# Shaping an antibody against a Toprim domain-containing protein

The surface covered by the binder lay across helices, strands and loops of a Toprim domain-containing protein from Planococcaceae. It mixed acidic glutamates with leucines, alanines and aromatic rings.

Target sequence: MHAVLVVEGKTDARAVRRVVHSNVAILQTYGTMSEYDIEQLLEPYESEPLFTMFDRDRTGDRLRAQCDALFFEAVHLVPPEPNVEVAETPPDVLRLIVAPYYALRKKDWL

Starting antibody Fv: VH: EVQLVESGGGLVQPGGSLRLSCAASGFDIRFRFMHWVRQAPGKGLEWVASINAVGGKIYYADSVKGRFTISADTSKNTAYLQMNSLRAEDTAVYYCARIKFRGPFLYWGQGTLVTVSS VL: DIQMTQSPSSLSASVGDRVTITCRASQSISDYLAWYQQKPGKAPKLLIYSTSNLHSGVPSRFSGSRSGTDFTLTISSLQPEDFATYYCQQSYGGIATFGQGTKVEIK

Predicted structure:
Amino acid sequence: MHAVLVVEGKTDARAVRRVVHSNVAILQTYGTMSEYDIEQLLEPYESEPLFTMFDRDRTGDRLRAQCDALFFEAVHLVPPEPNVEVAETPPDVLRLIVAPYYALRKKDWL
Amino acid sequence: EVQLVESGGGLVQPGGSLRLSCAASGFDIRFRFMHWVRQAPGKGLEWVASINAVGGKIYYADSVKGRFTISADTSKNTAYLQMNSLRAEDTAVYYCARIKFRGPFLYWGQGTLVTVSS
Amino acid sequence: DIQMTQSPSSLSASVGDRVTITCRASQSISDYLAWYQQKPGKAPKLLIYSTSNLHSGVPSRFSGSRSGTDFTLTISSLQPEDFATYYCQQSYGGIATFGQGTKVEIK
Repeated sequence: MHAVLVVEGKTDARAVRRVVHSNVAILQTYGTMSEYDIEQLLEPYESEPLFTMFDRDRTGDRLRAQCDALFFEAVHLVPPEPNVEVAETPPDVLRLIVAPYYALRKKDWL
Repeated sequence: EVQLVESGGGLVQPGGSLRLSCAASGFDIRFRFMHWVRQAPGKGLEWVASINAVGGKIYYADSVKGRFTISADTSKNTAYLQMNSLRAEDTAVYYCARIKFRGPFLYWGQGTLVTVSS
Repeated sequence: DIQMTQSPSSLSASVGDRVTITCRASQSISDYLAWYQQKPGKAPKLLIYSTSNLHSGVPSRFSGSRSGTDFTLTISSLQPEDFATYYCQQSYGGIATFGQGTKVEIK
């Protein structure tokens, strides 16, 4: 298991799946999960590197703050401007976001 | 399993220096805050410093700012505390610690004793 | 800077007594408070995290609660092995702050 990457929904998960190593666990929070539910979701991955990728908008900001309250060590990856939604961000932009992190990137990118 | 092992403690004169090491196993320190917490003989716990290498976040207690430097060598999975300009009040057992979720220190090393005395 | 004010600094109680230790945070820390037990010569052990969640293996006589910024550790029936010093710790963000500690002694 390389890492855990938390996204908001199914379309985000499909988008990031194409750009991260196959051993990365991609988990969906769904916007209505309680803090308890998120904690339970992440408990099996307590010692793995934790990343998030949420939209660049108010909802994404709230999700990042919620994750910070629970997991201070999460690394937040945010679509660079002008992109807003993770699901709509071009794959080559998503690759650039994850490339610095060995725990996320596919090995043959180097 | 997570393990933390401190080393580098000893006897040092006031004004001297020591470097403490915390060798970690069971996780990658790159993605976790590493913490130093100290306890003077007969006294309470005092947080000293924290580092998160990926985020570039480093924090110090006011009592050690300017004198102590926390660092990490991610290739050795080891955190360090460089202690300079040591004072008698720095005498303590120094623990390396890592949090679990929500910030409790679940993982502690055995501690290493630093004695600052003339 | 979040300050944790813990009281009392020490107490004496008999086996079977109900013991209450309090910590007050100088500002809101939500539920991000932990309780530790420490015996002489040993590293602290986690008892309770997130205000009220018992860490695995901790006896059910230990409990935690919150009212606003006031946090309470309760031992419902003190046992001889509960002789120790207890610390609260706020776990909000990357900076940790401990209470001053409460030494629990048996009469």

Residues are numbered sequentially along each chain, not by an antibody convention. All structures and binding effects were computed rather than measured. Each candidate was made from the running best, initially the starting design, which could not be placed reliably on the target.

## Candidate 1

Heavy-chain Phe31 to Leu (CDR-H1) and Phe101 to Tyr (CDR-H3) were tried, and predicted binding dropped. One ring became a branched aliphatic group and the other gained a hydroxyl. Without a dependable structure, no contact could explain the result.

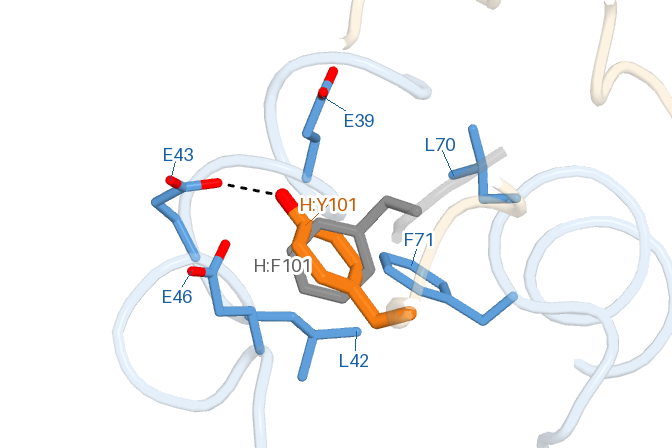
Heavy-chain Phe101 to Tyr near target Leu42, Glu46 and Phe71, with the old side chain gray, the new one orange and target residues blue. Here and below, any dashes link polar atoms that lie close in one sampled model; the text counts only contacts that most of the models share.

## Candidate 2

Heavy-chain Tyr107 to Asn (CDR-H3) with light-chain Ser91 to Met (CDR-L3) seemed to hurt modelled binding. A ring gave way to a small amide, and a small polar residue to a longer hydrophobic one. The binder's placement remained uncertain.

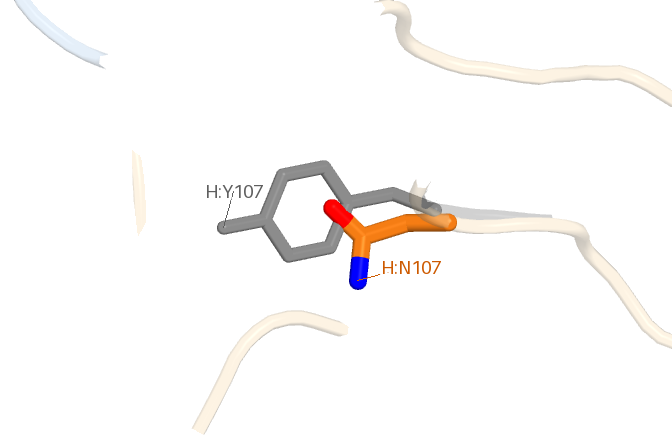
Heavy-chain Tyr107 to Asn, with the old binder superimposed on the new pose.

## Candidate 3

With heavy-chain Asp28 to Glu (CDR-H1) and light-chain Gly93 to Arg (CDR-L3), the antibody was predicted to bind less readily. Lengthening the acid and adding a bulky cation produced no trustworthy interface.

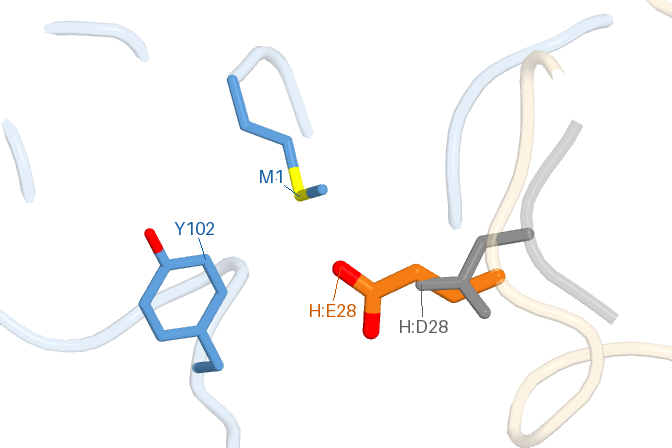
Heavy-chain Asp28 to Glu near target Met1 and Tyr102.

## Candidate 4

For heavy-chain Phe31 to Val and Phe33 to Arg, the model indicated impaired binding. CDR-H1 lost two rings, and perhaps useful hydrophobic surface, although the complex was too uncertain to confirm this.

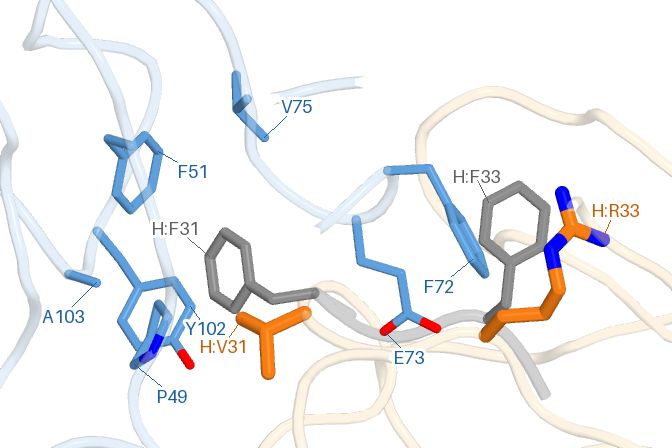
Heavy-chain Phe31 to Val and Phe33 to Arg near target Pro49, Phe51, Phe72 and Glu73.

## Candidate 5

Computationally, the binder carrying heavy-chain Arg98 to Lys (CDR-H3) and light-chain Tyr32 to Gly (CDR-L1) compared unfavorably with the running best. Lysine kept the charge with fewer hydrogen-bond donors, while glycine removed a side chain entirely. Their contacts could not be assigned.

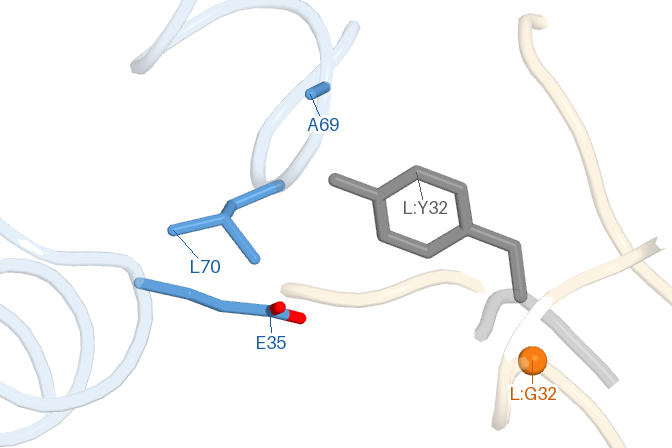
Light-chain Tyr32 to Gly near target Glu35, Ala69 and Leu70.

## Candidate 6

The net result of heavy-chain Tyr107 to Asn and light-chain Tyr32 to Asp was poorer predicted binding. Both loops exchanged broad aromatic faces for short polar groups, and no settled orientation emerged.

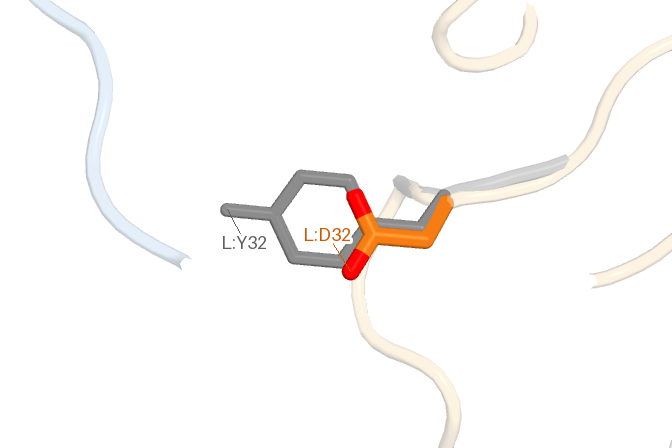
Light-chain Tyr32 to Asp, with the old binder superimposed on the new pose.

## Candidate 7

When heavy-chain Tyr107 to Arg and light-chain Tyr32 to Arg were tried, modelled binding fell. Arginine can pair with glutamate, but extra positive charge here was not enough to locate the binder on this acidic surface.

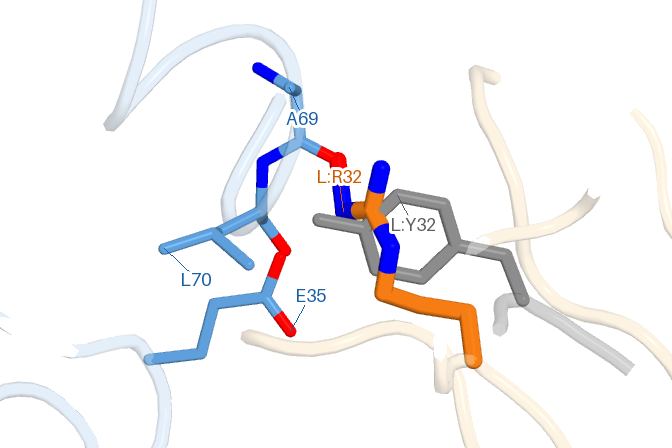
Light-chain Tyr32 to Arg near target Glu35, Ala69 and Leu70.

## Candidate 8

Heavy-chain Asp28 to Glu with light-chain Gly93 to Lys appeared to weaken computed binding. This echoed candidate 3 with a different cation. Again the interface was undefined, and neither substitution could be blamed alone.

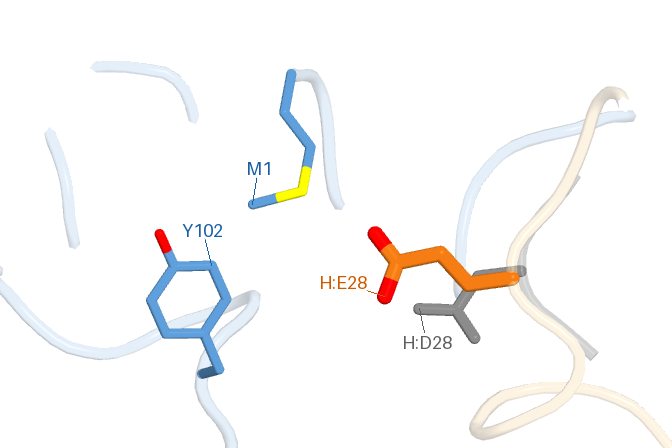
Heavy-chain Asp28 to Glu beside target Met1 and Tyr102.

## Candidate 9

Given heavy-chain Gly103 to Val (CDR-H3) and light-chain Gly93 to Arg, the antibody was expected to bind less readily. Replacing glycines may have restricted the loops' shapes, but no reliable complex supported that inference. The starting design remained the running best.

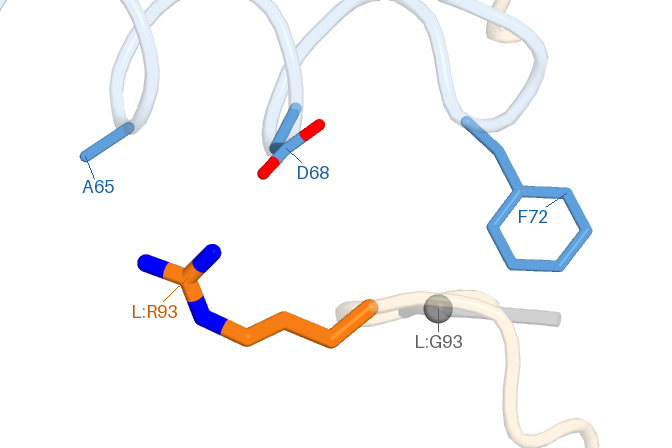
Light-chain Gly93 to Arg near target Ala65, Asp68 and Phe72.

## Candidate 10

For heavy-chain Met34 to Ile (CDR-H1) and Gly55 to Arg (CDR-H2), the model gave greatly improved binding. The binder now had a well-defined position. Its Arg55 lay against target Phe72 and Glu73 and hydrogen-bonded to the backbone of target Phe72 and Ala74.

Arginine's reach and multiple donors suit exposed loop carbonyls, so it plausibly acted as an anchor. Heavy-chain Ile34 made no consistent target contact, though an indirect contribution could not be excluded. Both substitutions were carried forward.

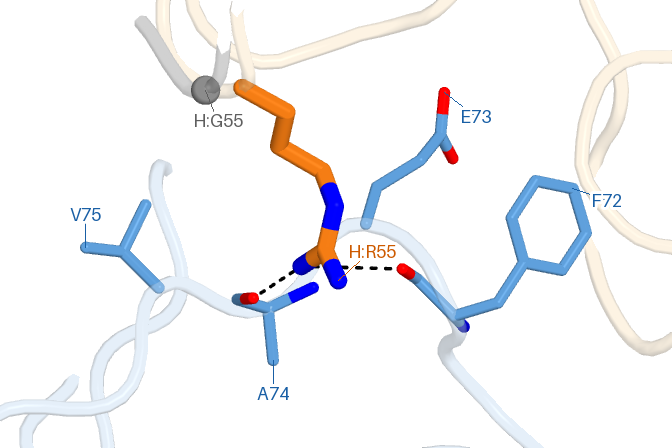
Heavy-chain Gly55 to Arg near target Phe72, Glu73, Ala74 and Val75.

## Candidate 11

Computationally, the binder carrying heavy-chain Asn52 to Met (CDR-H2) and Arg102 to Tyr (CDR-H3) bound more favorably than the running best. The asparagine had only grazed target Glu73, whereas the longer methionine rested against it. The arginine had formed a salt bridge with target Glu35 and met target Leu70 through packing and a backbone hydrogen bond. Tyrosine surrendered both polar links but contacted target Glu39, Leu70 and Phe71, suggesting that a ring suited this partly hydrophobic patch.

Elsewhere, heavy-chain Arg55 traded packing against target Glu73 for a salt bridge to target Asp68. Target Glu46 gained a hydrogen bond from the heavy-chain Phe101 backbone and packing from heavy-chain Tyr107. Both substitutions were kept.

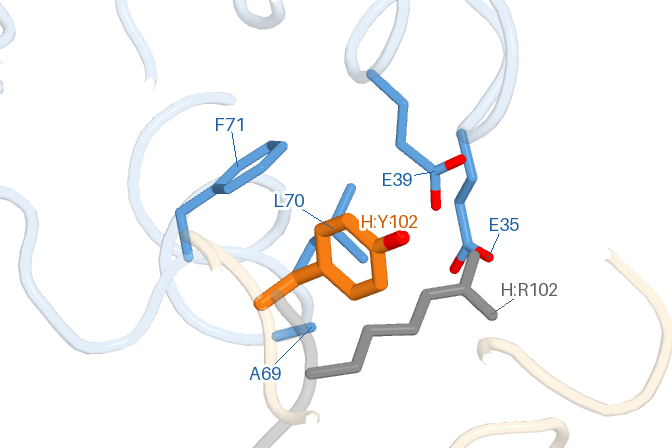
Heavy-chain Arg102 to Tyr near target Glu35, Glu39, Leu70 and Phe71.

## Candidate 12

The verdict on heavy-chain Asp28 to Ser and Arg32 to Ile, both in CDR-H1, was far poorer predicted binding. The aspartate had hydrogen-bonded to target Tyr102. The arginine had formed salt bridges with target Glu46 and Glu73 and a hydrogen bond to the Glu46 backbone.

The variant could no longer be placed with confidence. Isoleucine cannot pair with carboxylates, which offered a likely explanation, although the shorter serine may also have contributed. Neither was kept.

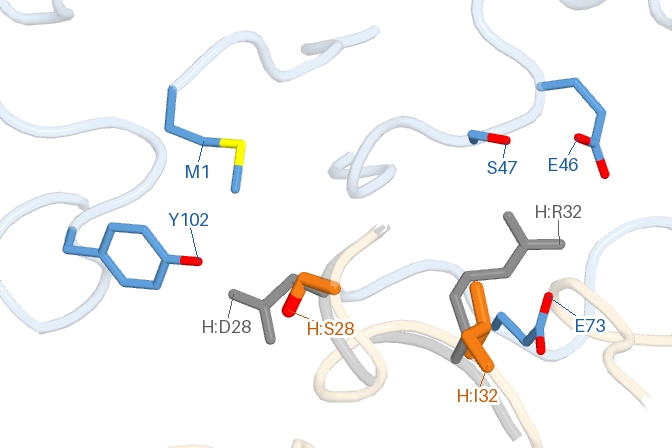
Heavy-chain Arg32 to Ile and Asp28 to Ser, overlaid on the earlier design's pose near target Glu46, Glu73 and Tyr102.

## Candidate 13

Heavy-chain Phe101 to Val and Tyr107 to Phe were tried in CDR-H3, and predicted binding held roughly steady. Valine retained contact with target Leu42, Glu46 and Phe71 but no longer reached Glu39 or Glu43. Phenylalanine, lacking the hydroxyl, lost the hydrogen bond to target Glu46 and only brushed it.

Heavy-chain Arg32 and Arg98 lost their salt bridges to that glutamate. However, Arg98 gained a hydrogen bond to its backbone, and light-chain Tyr32 met target Glu35, perhaps compensating. The running best was unchanged.

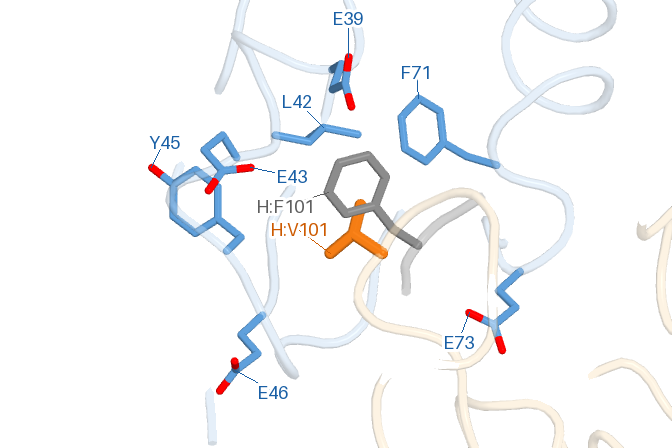
Heavy-chain Phe101 to Val near target Leu42, Glu46 and Phe71.

## Candidate 14

Heavy-chain Arg30 to Tyr and Phe33 to Tyr, both in CDR-H1, seemed to help modelled binding. Position 30 still leaned on target Tyr102, now with a ring of its own. Position 33 kept its packing and backbone hydrogen bond with target Glu73 and also reached target Phe72.

Heavy-chain Tyr102 gained a backbone hydrogen bond with target Leu70. Meanwhile, heavy-chain Arg55 lost its salt bridge to target Asp68, and heavy-chain Tyr107 its packing against target Glu46. The aromatic contacts may have helped outweigh these losses. Both tyrosines were carried forward.

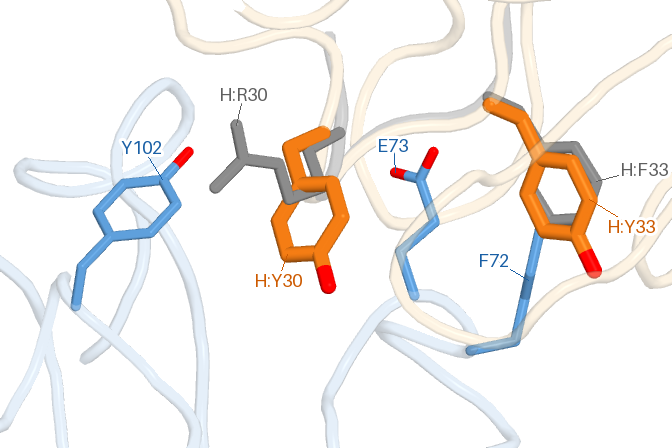
Heavy-chain Phe33 to Tyr and Arg30 to Tyr near target Phe72, Glu73 and Tyr102.

## Candidate 15

With heavy-chain Tyr33 to Asn (CDR-H1) and Ile99 to His (CDR-H3), the antibody was predicted to bind less readily. Asparagine preserved tyrosine's contacts, while histidine kept isoleucine's contact with target Phe72 but lost Glu73.

Heavy-chain Met52 gained target Phe72, yet heavy-chain Tyr30, Val54 and Tyr102 lost their packing against target Tyr102, Tyr101 and Glu39, respectively. The more polar pair may have unsettled the wider interface, and it was discarded.

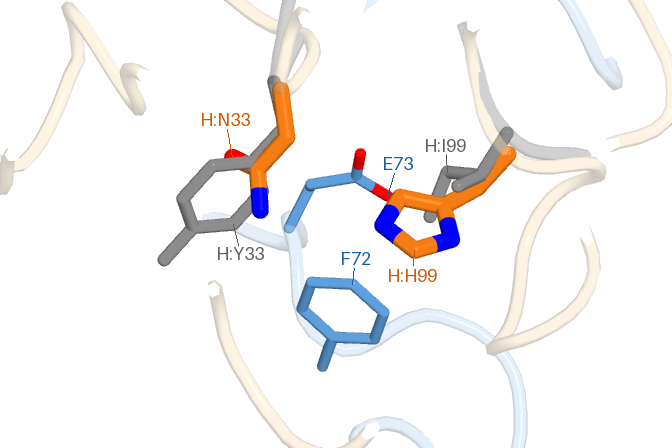
Heavy-chain Tyr33 to Asn and Ile99 to His near target Phe72 and Glu73.

## Candidate 16

For heavy-chain Tyr30 to Asp and Tyr33 to His, the model indicated severely impaired binding. The short aspartate scarcely reached target Tyr102, where the ring had rested. Histidine kept the position 33 contacts and added a hydrogen bond to target Glu73.

Heavy-chain Arg32 gained a hydrogen bond to the target Glu48 backbone, while heavy-chain Val54 parted from target Val75. Lost aromatic packing and added negative charge were plausible costs, but the contacts did not fully explain so large a drop. The running best stood.

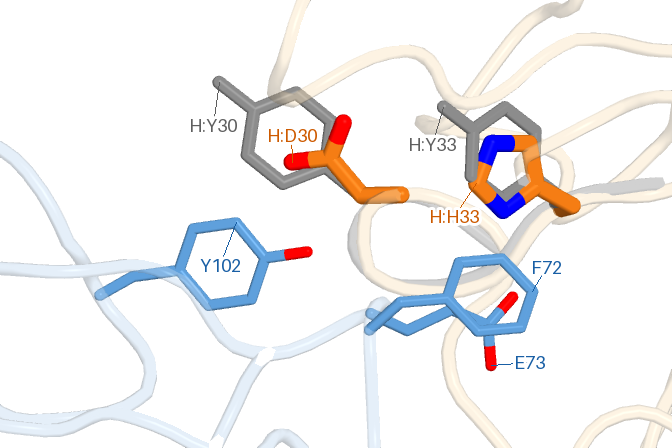
Heavy-chain Tyr33 to His and Tyr30 to Asp near target Phe72, Glu73 and Tyr102.

## Candidate 17

Computationally, the binder carrying heavy-chain Val54 to Leu (CDR-H2) and Lys100 to Tyr (CDR-H3) compared favorably with the running best. Leucine only skimmed target Val75 and Tyr101, against which valine had packed. Tyrosine kept lysine's contact with target Glu46 but gave up its salt bridge to target Glu43.

These local changes did not explain the gain, which may have reflected a wider adjustment. Heavy-chain Phe27, Arg55 and Phe101 gained packing against target Ser47, Glu73 and Leu70, respectively, although heavy-chain Tyr102 lost target Glu39. Both substitutions were kept.

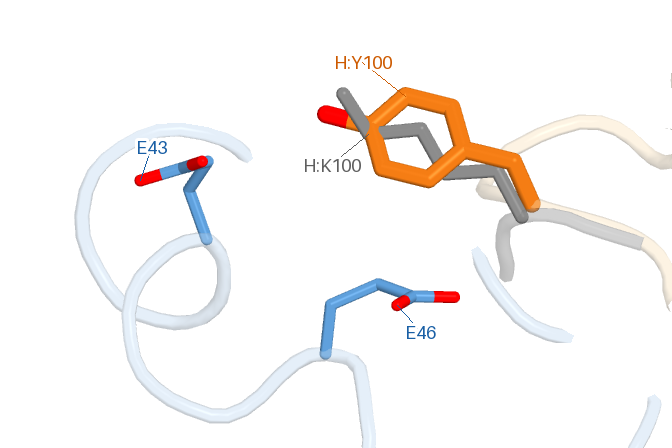
Heavy-chain Lys100 to Tyr near target Glu43 and Glu46.

## The resulting design

Candidate 17 was the best overall, with far better predicted binding than the start and a confidently modelled interface. It combined the heavy-chain substitutions of candidates 10, 11, 14 and 17.

Final sequence: VH: EVQLVESGGGLVQPGGSLRLSCAASGFDIYFRYIHWVRQAPGKGLEWVASIMALRGKIYYADSVKGRFTISADTSKNTAYLQMNSLRAEDTAVYYCARIYFYGPFLYWGQGTLVTVSS VL: DIQMTQSPSSLSASVGDRVTITCRASQSISDYLAWYQQKPGKAPKLLIYSTSNLHSGVPSRFSGSRSGTDFTLTISSLQPEDFATYYCQQSYGGIATFGQGTKVEIK

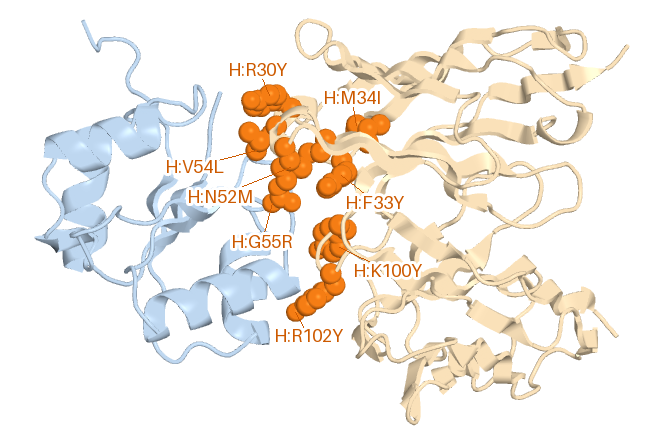
The whole final complex, with the target pale blue, the binder pale orange and side chains differing from the start as orange spheres.

## What this target wants from a binder

The predictions favored an interface carried by the heavy chain, with light-chain framework Tyr49 adding a hydrogen bond to target Glu39. Arginines supplied the main polar links: heavy-chain Arg32 bridged target Glu46 and Glu73, heavy-chain Arg98 paired with target Glu46, and heavy-chain Arg55 held the target backbone from Phe72 to Ala74.

Around these, the favored designs had aromatic or hydrophobic side chains. Heavy-chain Tyr30 and Phe31 covered target Tyr102, with Phe31 also reaching target Pro49 and Phe51. Heavy-chain Tyr33, Met52 and Ile99 gathered around target Phe72 and Glu73. Heavy-chain Tyr100, Phe101 and Tyr102 spanned the patch containing target Leu42, Glu46 and Leu70, although valine at 101 was tolerated alongside phenylalanine at 107.

The predictions disfavored pairs that removed heavy-chain Arg32 or put smaller or more polar residues in place of heavy-chain Tyr30, Tyr33 or Ile99. They also gave no support to adding cations merely because the target was acidic. Since every substitution came with a partner, these preferences remained inferences about individual positions.